Nanobody substitutions against a TonB family protein

The target, a TonB family protein from Cytophagales or possibly one domain of it: MNQMIRCRAKAGLRVLLLLAAMPLLQLCRPTDPNPADNAVYTLAEVDQPPMPAGGDSGLNQFLATNLRYPAEAQRARIMGRLVVDFVVTRQGSITDVQVAQRLGGGCDEEAMRVVKLMPNWTPGQKNGQPVNVKTSKPFSFTML

The starting binder, a nanobody of 112 residues: EVQLVESGGGLVQAGGSLRLSCVASGITVGDSVLAWYRQPPGNERDWVATITKRRTYYADSVKGRFTVSRDNAKNTLYLQMNSLEPEDTATYYCWDAENFIWGQGTLVTVSS

In silico complex, binder last:
């Protein structure tokens, strides 16, 4: 439930009540966002991990279209892997983008740019509820 | 390069059993977050089970019937499927949740 449940109970108790009856009718309301909505889980803590839009081919096609090899890195022949950390929110959006393992030559900035451009993901789930999940994406720069 | 190759699918009668395998290369199965998904004909992929280093998780529709396990020496993830029902008919995929790599899938058909 996170959420919210609200009820407008037509409780069957037709007893004449004073002020207490009015507060009772208000107790069944969902309220402001649950503080647990801000919790961030790891991949090991969730039942269903977050998944990129478009499945396997969708992420690969997105990277093929949008990821560039920076000219500085090409000239310097910088190749290798880097890792970008980010959070997939309970709504499927991407936040908190940071480079966890750097490569240099402009590659770090390019990887962050591409991560920020990703379309919404399917959020991860815990106990059947969408949750915020911290995850990582490795990138390889290995051209030419 | 990470690769995942599923096998073990086939035609089975309702009430029967199958074991699917997912052989991995480029990762260590014992240290990975891996999952099984399935795609029924004409439908979206549905989550089936997740295994992490320490825990396993199952979709409600398969709890008690399906068991995920692994063999670290063979770098292989398994899905044991018991008490199969026609609704379990799907292409089954393993997925690396850390590298976002899918296998090619293996078809399971459960006939009545």
């Amino acid at each position: 439930m996170n959420q919210m449940i609200r009820c407008r109970a037509k409780a069957g108790l037709r007893v004449l009540l004073l002020l207490a009856a009015m507060p009772l009718l208000q107790l069944c309301r969902p309220t402001d966002p649950n503080p647990a909505d801000n919790a961030v889980y790891t991949l090991a803590e969730v039942d269903q991990p977050p998944m990129p839009a478009g499945g396997d081919s969708g992420l690969n096609q997105f990277l093929a279209t949008n990821l560039r090899y920076p000219a500085e890195a090409q000239r310097a022949r910088i190749m290798g892997r880097l890792v970008v950390d980010f959070v997939v929110t309970r709504q499927g959006s991407i936040t908190d983008v940071q480079v966890a393992q750097r490569l240099g030559g402009g590659c770090d900035e390019e990887a962050m740019r591409v991560v920020k451009l990703m379309p919404n993901w399917t959020p991860g789930q815990k106990n059947g509820q969408p949750v915020n999940v911290k995850t990582s994406k490795p990138f390889s720069f290995t051209m030419l | 390069e990470v690769q995942l190759v599923e096998s073990g699918g086939g035609l089975v009668q309702a009430g029967g059993s199958l074991r699917l395998s997912c052989v991995a290369s480029g990762i260590t199965v014992g240290d990975s977050v891996l999952a099984w998904y399935r795609q029924p004909p004409g439908n979206e992929r549905d989550w089936v089970a997740t295994i992490t280093k320490r825990r396993t998780y199952y979709a409600d529709s398969v709890k008690g019937r399906f068991t995920v396990s692994r063999d670290n020496a063979k770098n292989t993830l398994y899905l044991q499927m018991n008490s199969l029902e026609p609704e379990d008919t799907a292409t089954y995929y393993c997925w690396d949740a850390e590298n976002f790599i899918w296998g090619q899938g293996t078809l399971v058909t459960v006939s009545s």

The site on the target takes in the stretch from Leu43 to Leu59, the strand from Thr135 to Pro138, and neighbours such as Trp121 and Lys126. Numbering runs sequentially along each chain, without an antibody scheme. All structures and binding changes here are computed predictions, not observations. Each round modifies the template, meaning the best design so far.

Problem: Suppose Y57R is present in CDR2. Is the starting nanobody predicted to become a poorer binder?

Solution: No, a far better one. The starting design has no dependable pose, whereas the variant docks with Arg57 resting against target Asp47 and forming a salt bridge to it. A positive charge plausibly suits this acidic loop in a way that tyrosine cannot. Y57R enters the template.

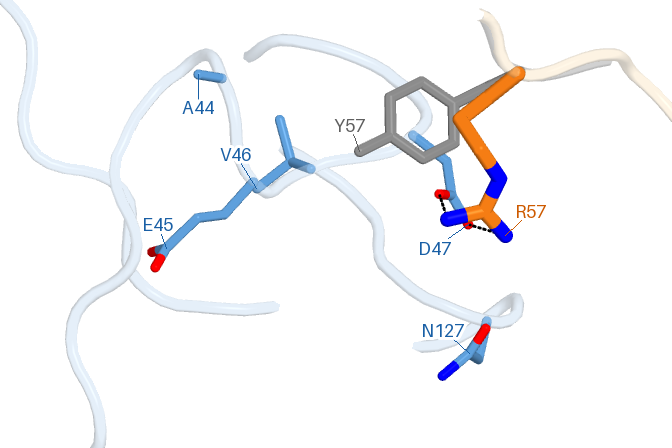
Y57R near target Glu45, Val46 and Asp47, with the old side chain gray, the new one orange and target residues blue. In every panel, a dashed line is a polar contact in that particular model; the text counts only contacts that most of the models share.

Problem: Does F100E, in CDR3, enhance predicted binding?

Solution: No, it reduces it greatly. Binder Phe100 nestles among target Pro52, Leu59, Trp121 and strand residues Thr135 to Lys137, but with glutamate the model cannot place the binder reliably. The likely cause is trading an aromatic ring for a charge that is costly to bury in a largely nonpolar pocket. Phe100 stays.

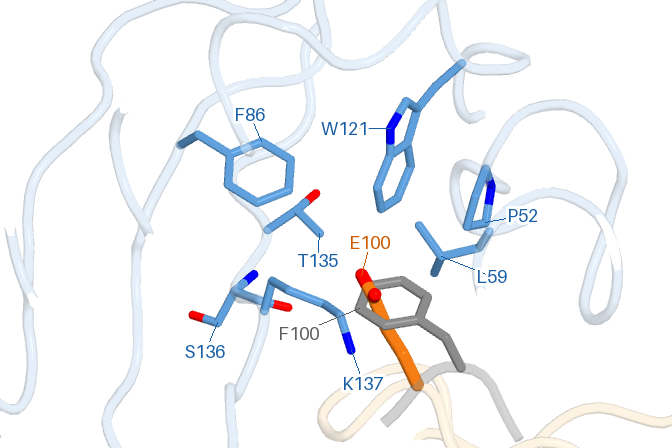
F100E among target Pro52, Leu59, Phe86 and Trp121.

Problem: How does T52S/R57P, in CDR2, change predicted affinity?

Solution: It probably raises it. Ser52 keeps threonine's contact with target Ala44 and adds a hydrogen bond to its backbone. Pro57 still lies against target Asp47, and although the salt bridge from position 57 disappears, binder Arg55 now forms one with Asp47 and also bonds to the backbone of target Val46. The smaller serine and rigid proline may let the loop settle closer, but their contributions cannot be separated. Both join the template.

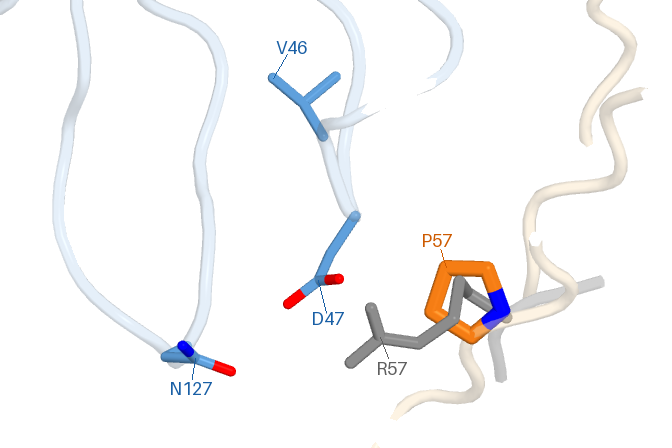
R57P beside target Val46, Asp47 and Asn127.

Problem: In the model, does S52R/E98D, spanning CDR2 and CDR3, help or hurt?

Solution: It hurts badly. Arg52 goes beyond serine's hold on target Ala44, adding backbone hydrogen bonds to Glu45 and Val46 and a salt bridge to Asp47. Meanwhile binder Arg55 loses its own bonds to that backbone, suggesting that the arginines compete. Asp98, like the glutamate before it, only grazes target Leu43, Ser136 and Pro138, though a share in the loss cannot be excluded. The template stands.

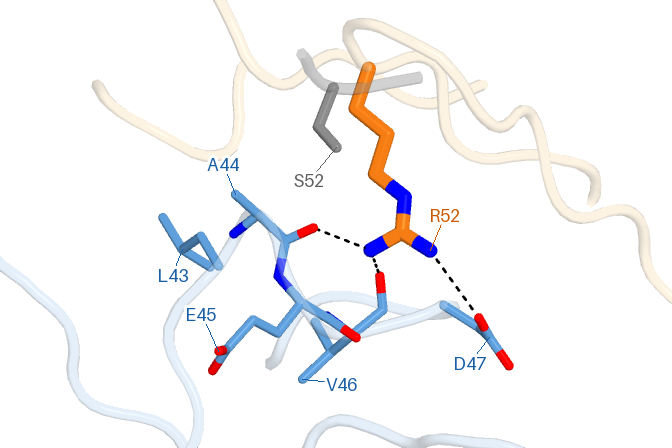
S52R along target residues Leu43 to Asp47.

Problem: Suppose CDR2 carries S52L/R55W. Is the nanobody expected to become a poorer binder?

Solution: Yes, a much poorer one, with no trustworthy docking. In the template, Ser52 bonds to the backbone of target Ala44, while Arg55 bonds to that of Glu45 and Val46 and pairs with Asp47. Leucine has no hydroxyl, and tryptophan has no charge. Removing the positive charge near target Lys126 evidently does not compensate, and either substitution could be responsible. Neither is kept.

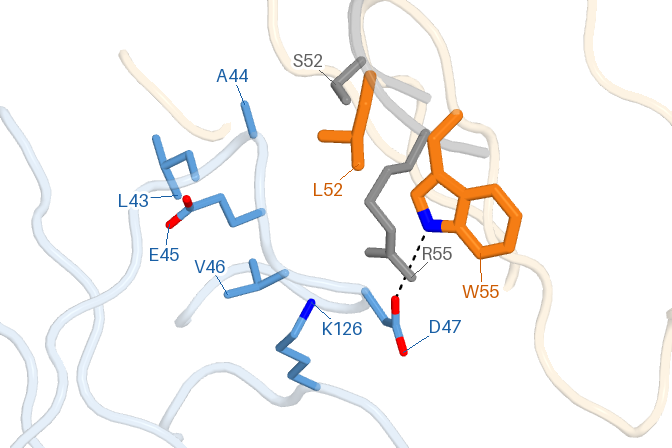
S52L/R55W near target Ala44, Glu45, Val46, Asp47 and Lys126.

Problem: Does the CDR3 variant N99I enhance computed binding?

Solution: No, binding is essentially unaltered. Asn99 only brushes target Pro138, whereas the nonpolar Ile99 sits against its ring. Binder Phe100, however, loses contact with target Thr135, so the gain and loss may cancel. The template retains Asn99.

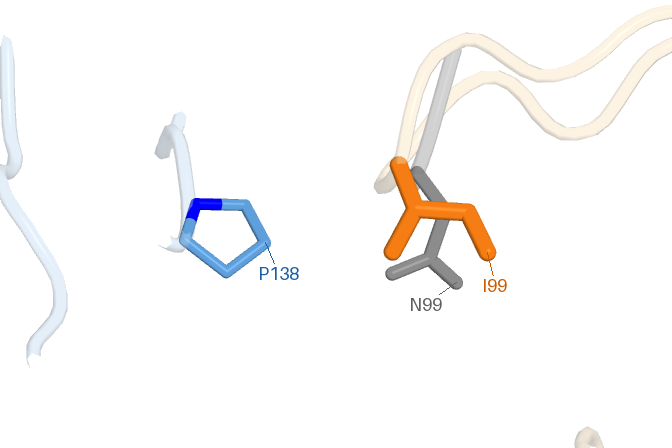
N99I next to target Pro138.

Problem: How does R54I/F100K, in CDR2 and CDR3, change modelled affinity?

Solution: It probably lowers it sharply. In the template, Arg54 leans on target Ala44 and forms a salt bridge with Glu45, and Phe100 occupies its pocket. The variant docks differently, with Ile54 skimming target Met79 and Gly80 and Lys100 hardly reaching Glu72 and Gly106. Losing a charge pair and an aromatic anchor together may leave too little to hold the original position. The pair is discarded.

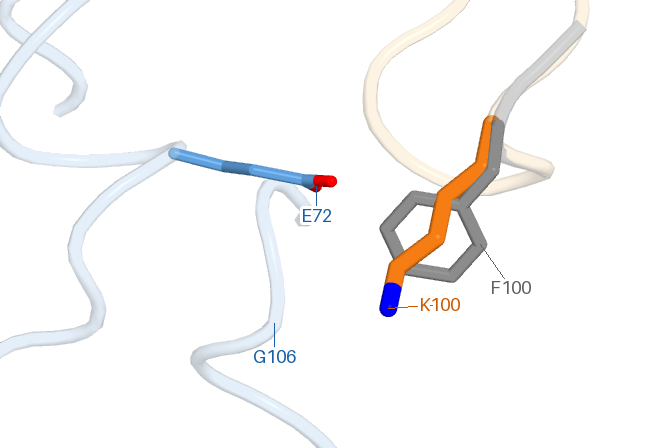
F100K near target Glu72 and Gly106, with the old binder laid onto the new pose.

Problem: Is A97L/N99T, in CDR3, predicted to help or hurt?

Solution: It hurts severely, leaving no convincing pose. Binder Ala97 fits against target Pro49, while Asn99 has only glancing contact with Pro138. Since position 99 accepts isoleucine, crowding by the larger Leu97 is the likelier explanation, although it is not tested alone. The template is unchanged.

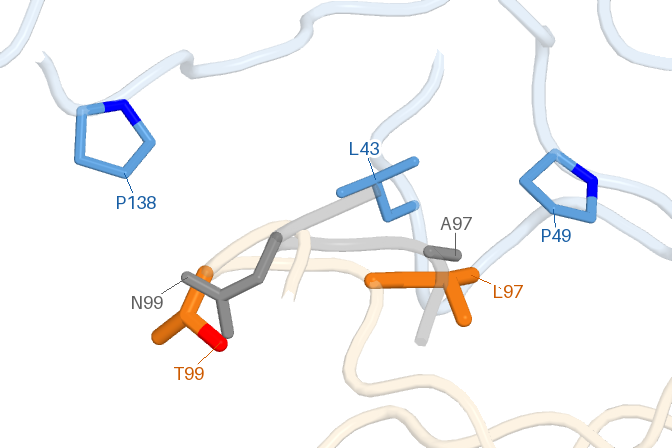
A97L/N99T near target Leu43, Pro49 and Pro138.

Problem: Suppose T50I/F100Y is present, altering CDR2 and CDR3. Does the model expect a poorer binder?

Solution: Yes, a far poorer one, whose placement is uncertain. Binder Thr50 makes a hydrogen bond to the backbone of target Asp47, which isoleucine's side chain cannot reproduce. Tyrosine keeps the ring of Phe100 but brings a hydroxyl into the pocket by target Leu59 and Trp121. This round alone cannot apportion the loss, and the pair is not adopted.

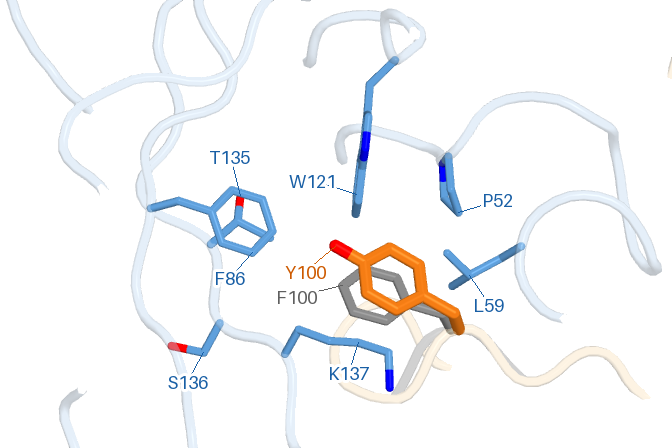
F100Y near target Leu59, Trp121 and Thr135, with the variant laid onto the earlier design's pose.

Problem: Does the F100G variant enhance predicted binding?

Solution: No, it reduces it drastically, and no reliable complex emerges. Glycine has no side chain to replace the ring's contacts with target Pro52, Leu59, Trp121, Thr135 and Lys137, and it may also loosen CDR3. As it adds no charge, the result suggests that filling the pocket matters in itself. The template keeps Phe100.

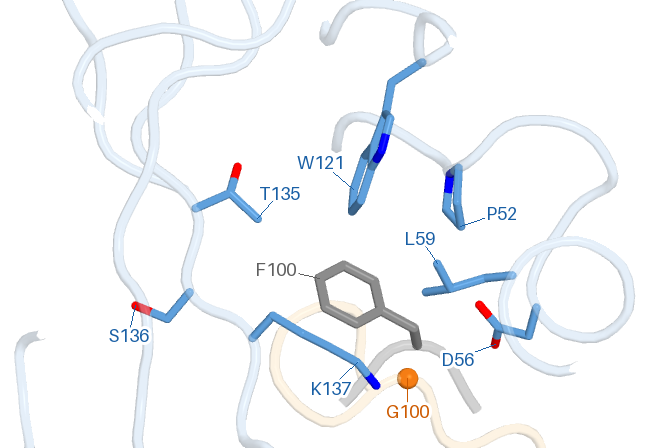
F100G by target Pro52, Leu59, Trp121 and Lys137.

Problem: How does V33T/N99D, in CDR1 and CDR3, change expected affinity?

Solution: It probably leaves it about the same. Thr33, shaped much like valine, preserves the contact with target Leu43, and Asp99 remains as marginal to Pro138 as asparagine is. Binder Ala97 and Glu98 gain contact with Leu43, without evident benefit. Both positions seem to tolerate these similarly sized replacements, but neither is carried forward.

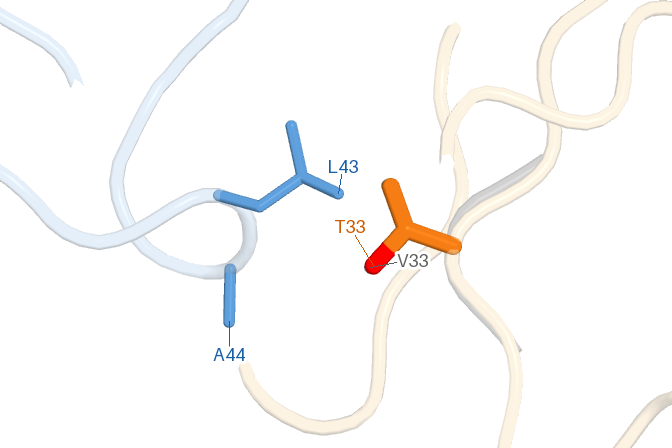
V33T beside target Leu43 and Ala44.

Problem: According to the model, does F100Y on its own help or hurt?

Solution: It helps. Tyr100 keeps the ring's contacts with target Pro52, Leu59, Trp121 and Lys137, and adds hydrogen bonds to Thr135 and the backbone of Ser136. The pocket's polar edge apparently offers partners for a hydroxyl. This also points to T50I as the source of the earlier loss with T50I/F100Y. Tyr100 enters the template.

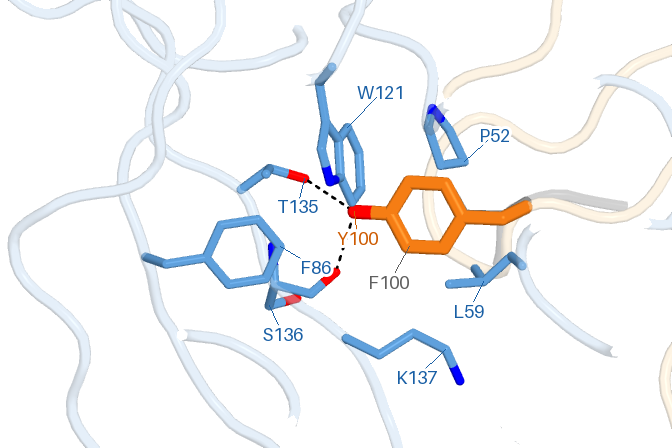
F100Y among target Pro52, Leu59, Trp121, Thr135 and Ser136.

Problem: Suppose S52F/Y100E is present. Is the nanobody predicted to become a poorer binder?

Solution: Yes, a much poorer one, lacking any settled pose. Phenylalanine puts a bulky ring where Ser52 bonds to the backbone of target Ala44, and glutamate removes the ring that fills the Leu59 and Trp121 pocket. Glu100 is already damaging alone in an earlier template, so this round says little about Phe52. Both are dropped.

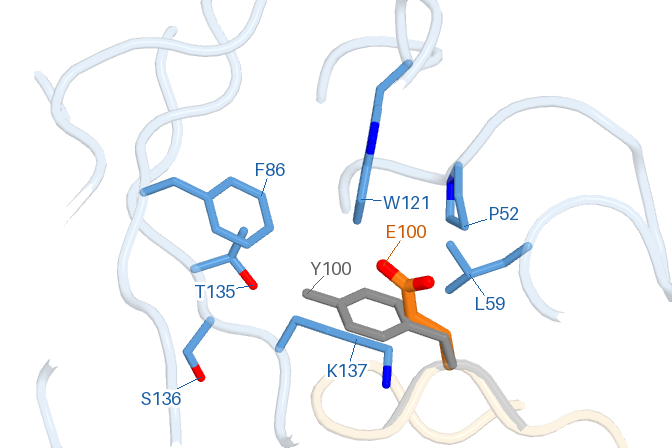
Y100E near target Leu59, Trp121 and Thr135, with the variant laid onto the earlier design's pose.

Problem: Does V33I, in CDR1, enhance modelled binding?

Solution: No, binding is much as before. The slightly longer Ile33 keeps valine's contact with target Leu43 and reaches Ala44, while binder Arg55 stops packing against target Glu45. There seems to be room for an extra carbon but no net reward. Val33 remains.

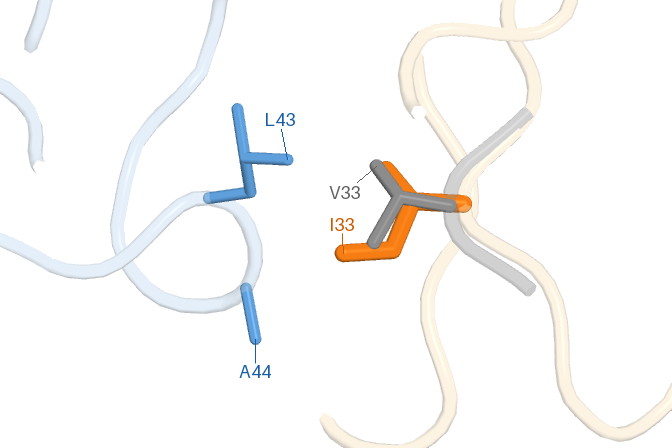
V33I against target Leu43 and Ala44.

Problem: How does V33Y change predicted affinity?

Solution: It probably lowers it. Where valine touches only target Leu43, Tyr33 also reaches Ala44 and Pro49 and bonds to the backbone of Leu43 and Val46, and binder Arg45 gains contact with target Asp56. Yet binder Ser52 and Arg55 lose their packing against target Ala44 and Glu45, respectively. The large ring may nudge CDR2 out of place, at a cost exceeding its gains. The template keeps Val33.

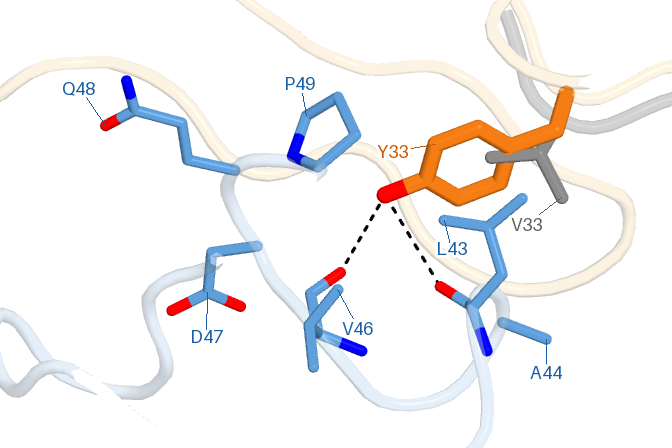
V33Y near target Leu43, Ala44, Val46 and Pro49.

The best design carries T52S/Y57P/F100Y relative to the start, has a confidently modelled interface and is predicted to bind far better: EVQLVESGGGLVQAGGSLRLSCVASGITVGDSVLAWYRQPPGNERDWVATISKRRTPYADSVKGRFTVSRDNAKNTLYLQMNSLEPEDTATYYCWDAENYIWGQGTLVTVSS

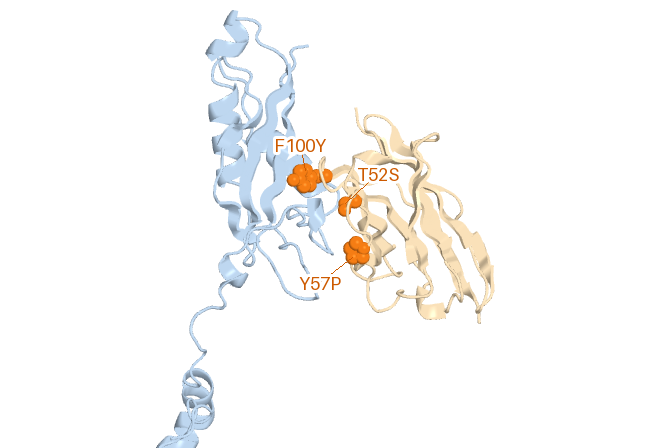
The whole final complex, with the target pale blue, the binder pale orange and side chains that differ from the start as orange spheres.

The predictions favor an aromatic anchor at binder position 100, preferably tyrosine, which fills the pocket lined by target Pro52, Leu59 and Trp121 and bonds to the adjoining strand. Along target Ala44 to Asp47, they favor hydroxyls and positive charges in CDR2: Thr50 and Ser52 for backbone bonds, Arg54 for Glu45, and Arg55 for Asp47. Position 57 can be proline when accompanied by Ser52, with Arg55 supplying the salt bridge.

Supporting contacts come from binder Val33 on target Leu43 and binder Ala97 on target Pro49. Binder Tyr37, Trp95 and Trp102 gather around target Met51, binder Trp47 meets target Asp47 and Gln48, and binder Arg45 pairs with target Asp56, though these aromatic residues and Arg45 are never varied.

The predictions disfavor glutamate or glycine at binder position 100, tyrosine at 33 and, by inference, isoleucine at 50. Bulk at 52 or 97, lysine at 100 and loss of Arg54 or Arg55 also look risky, although that evidence comes only from paired substitutions. Position 99 and modest changes at 33 appear more forgiving. New contacts seem worthwhile mainly when they leave the aromatic anchor and the CDR2 network in place.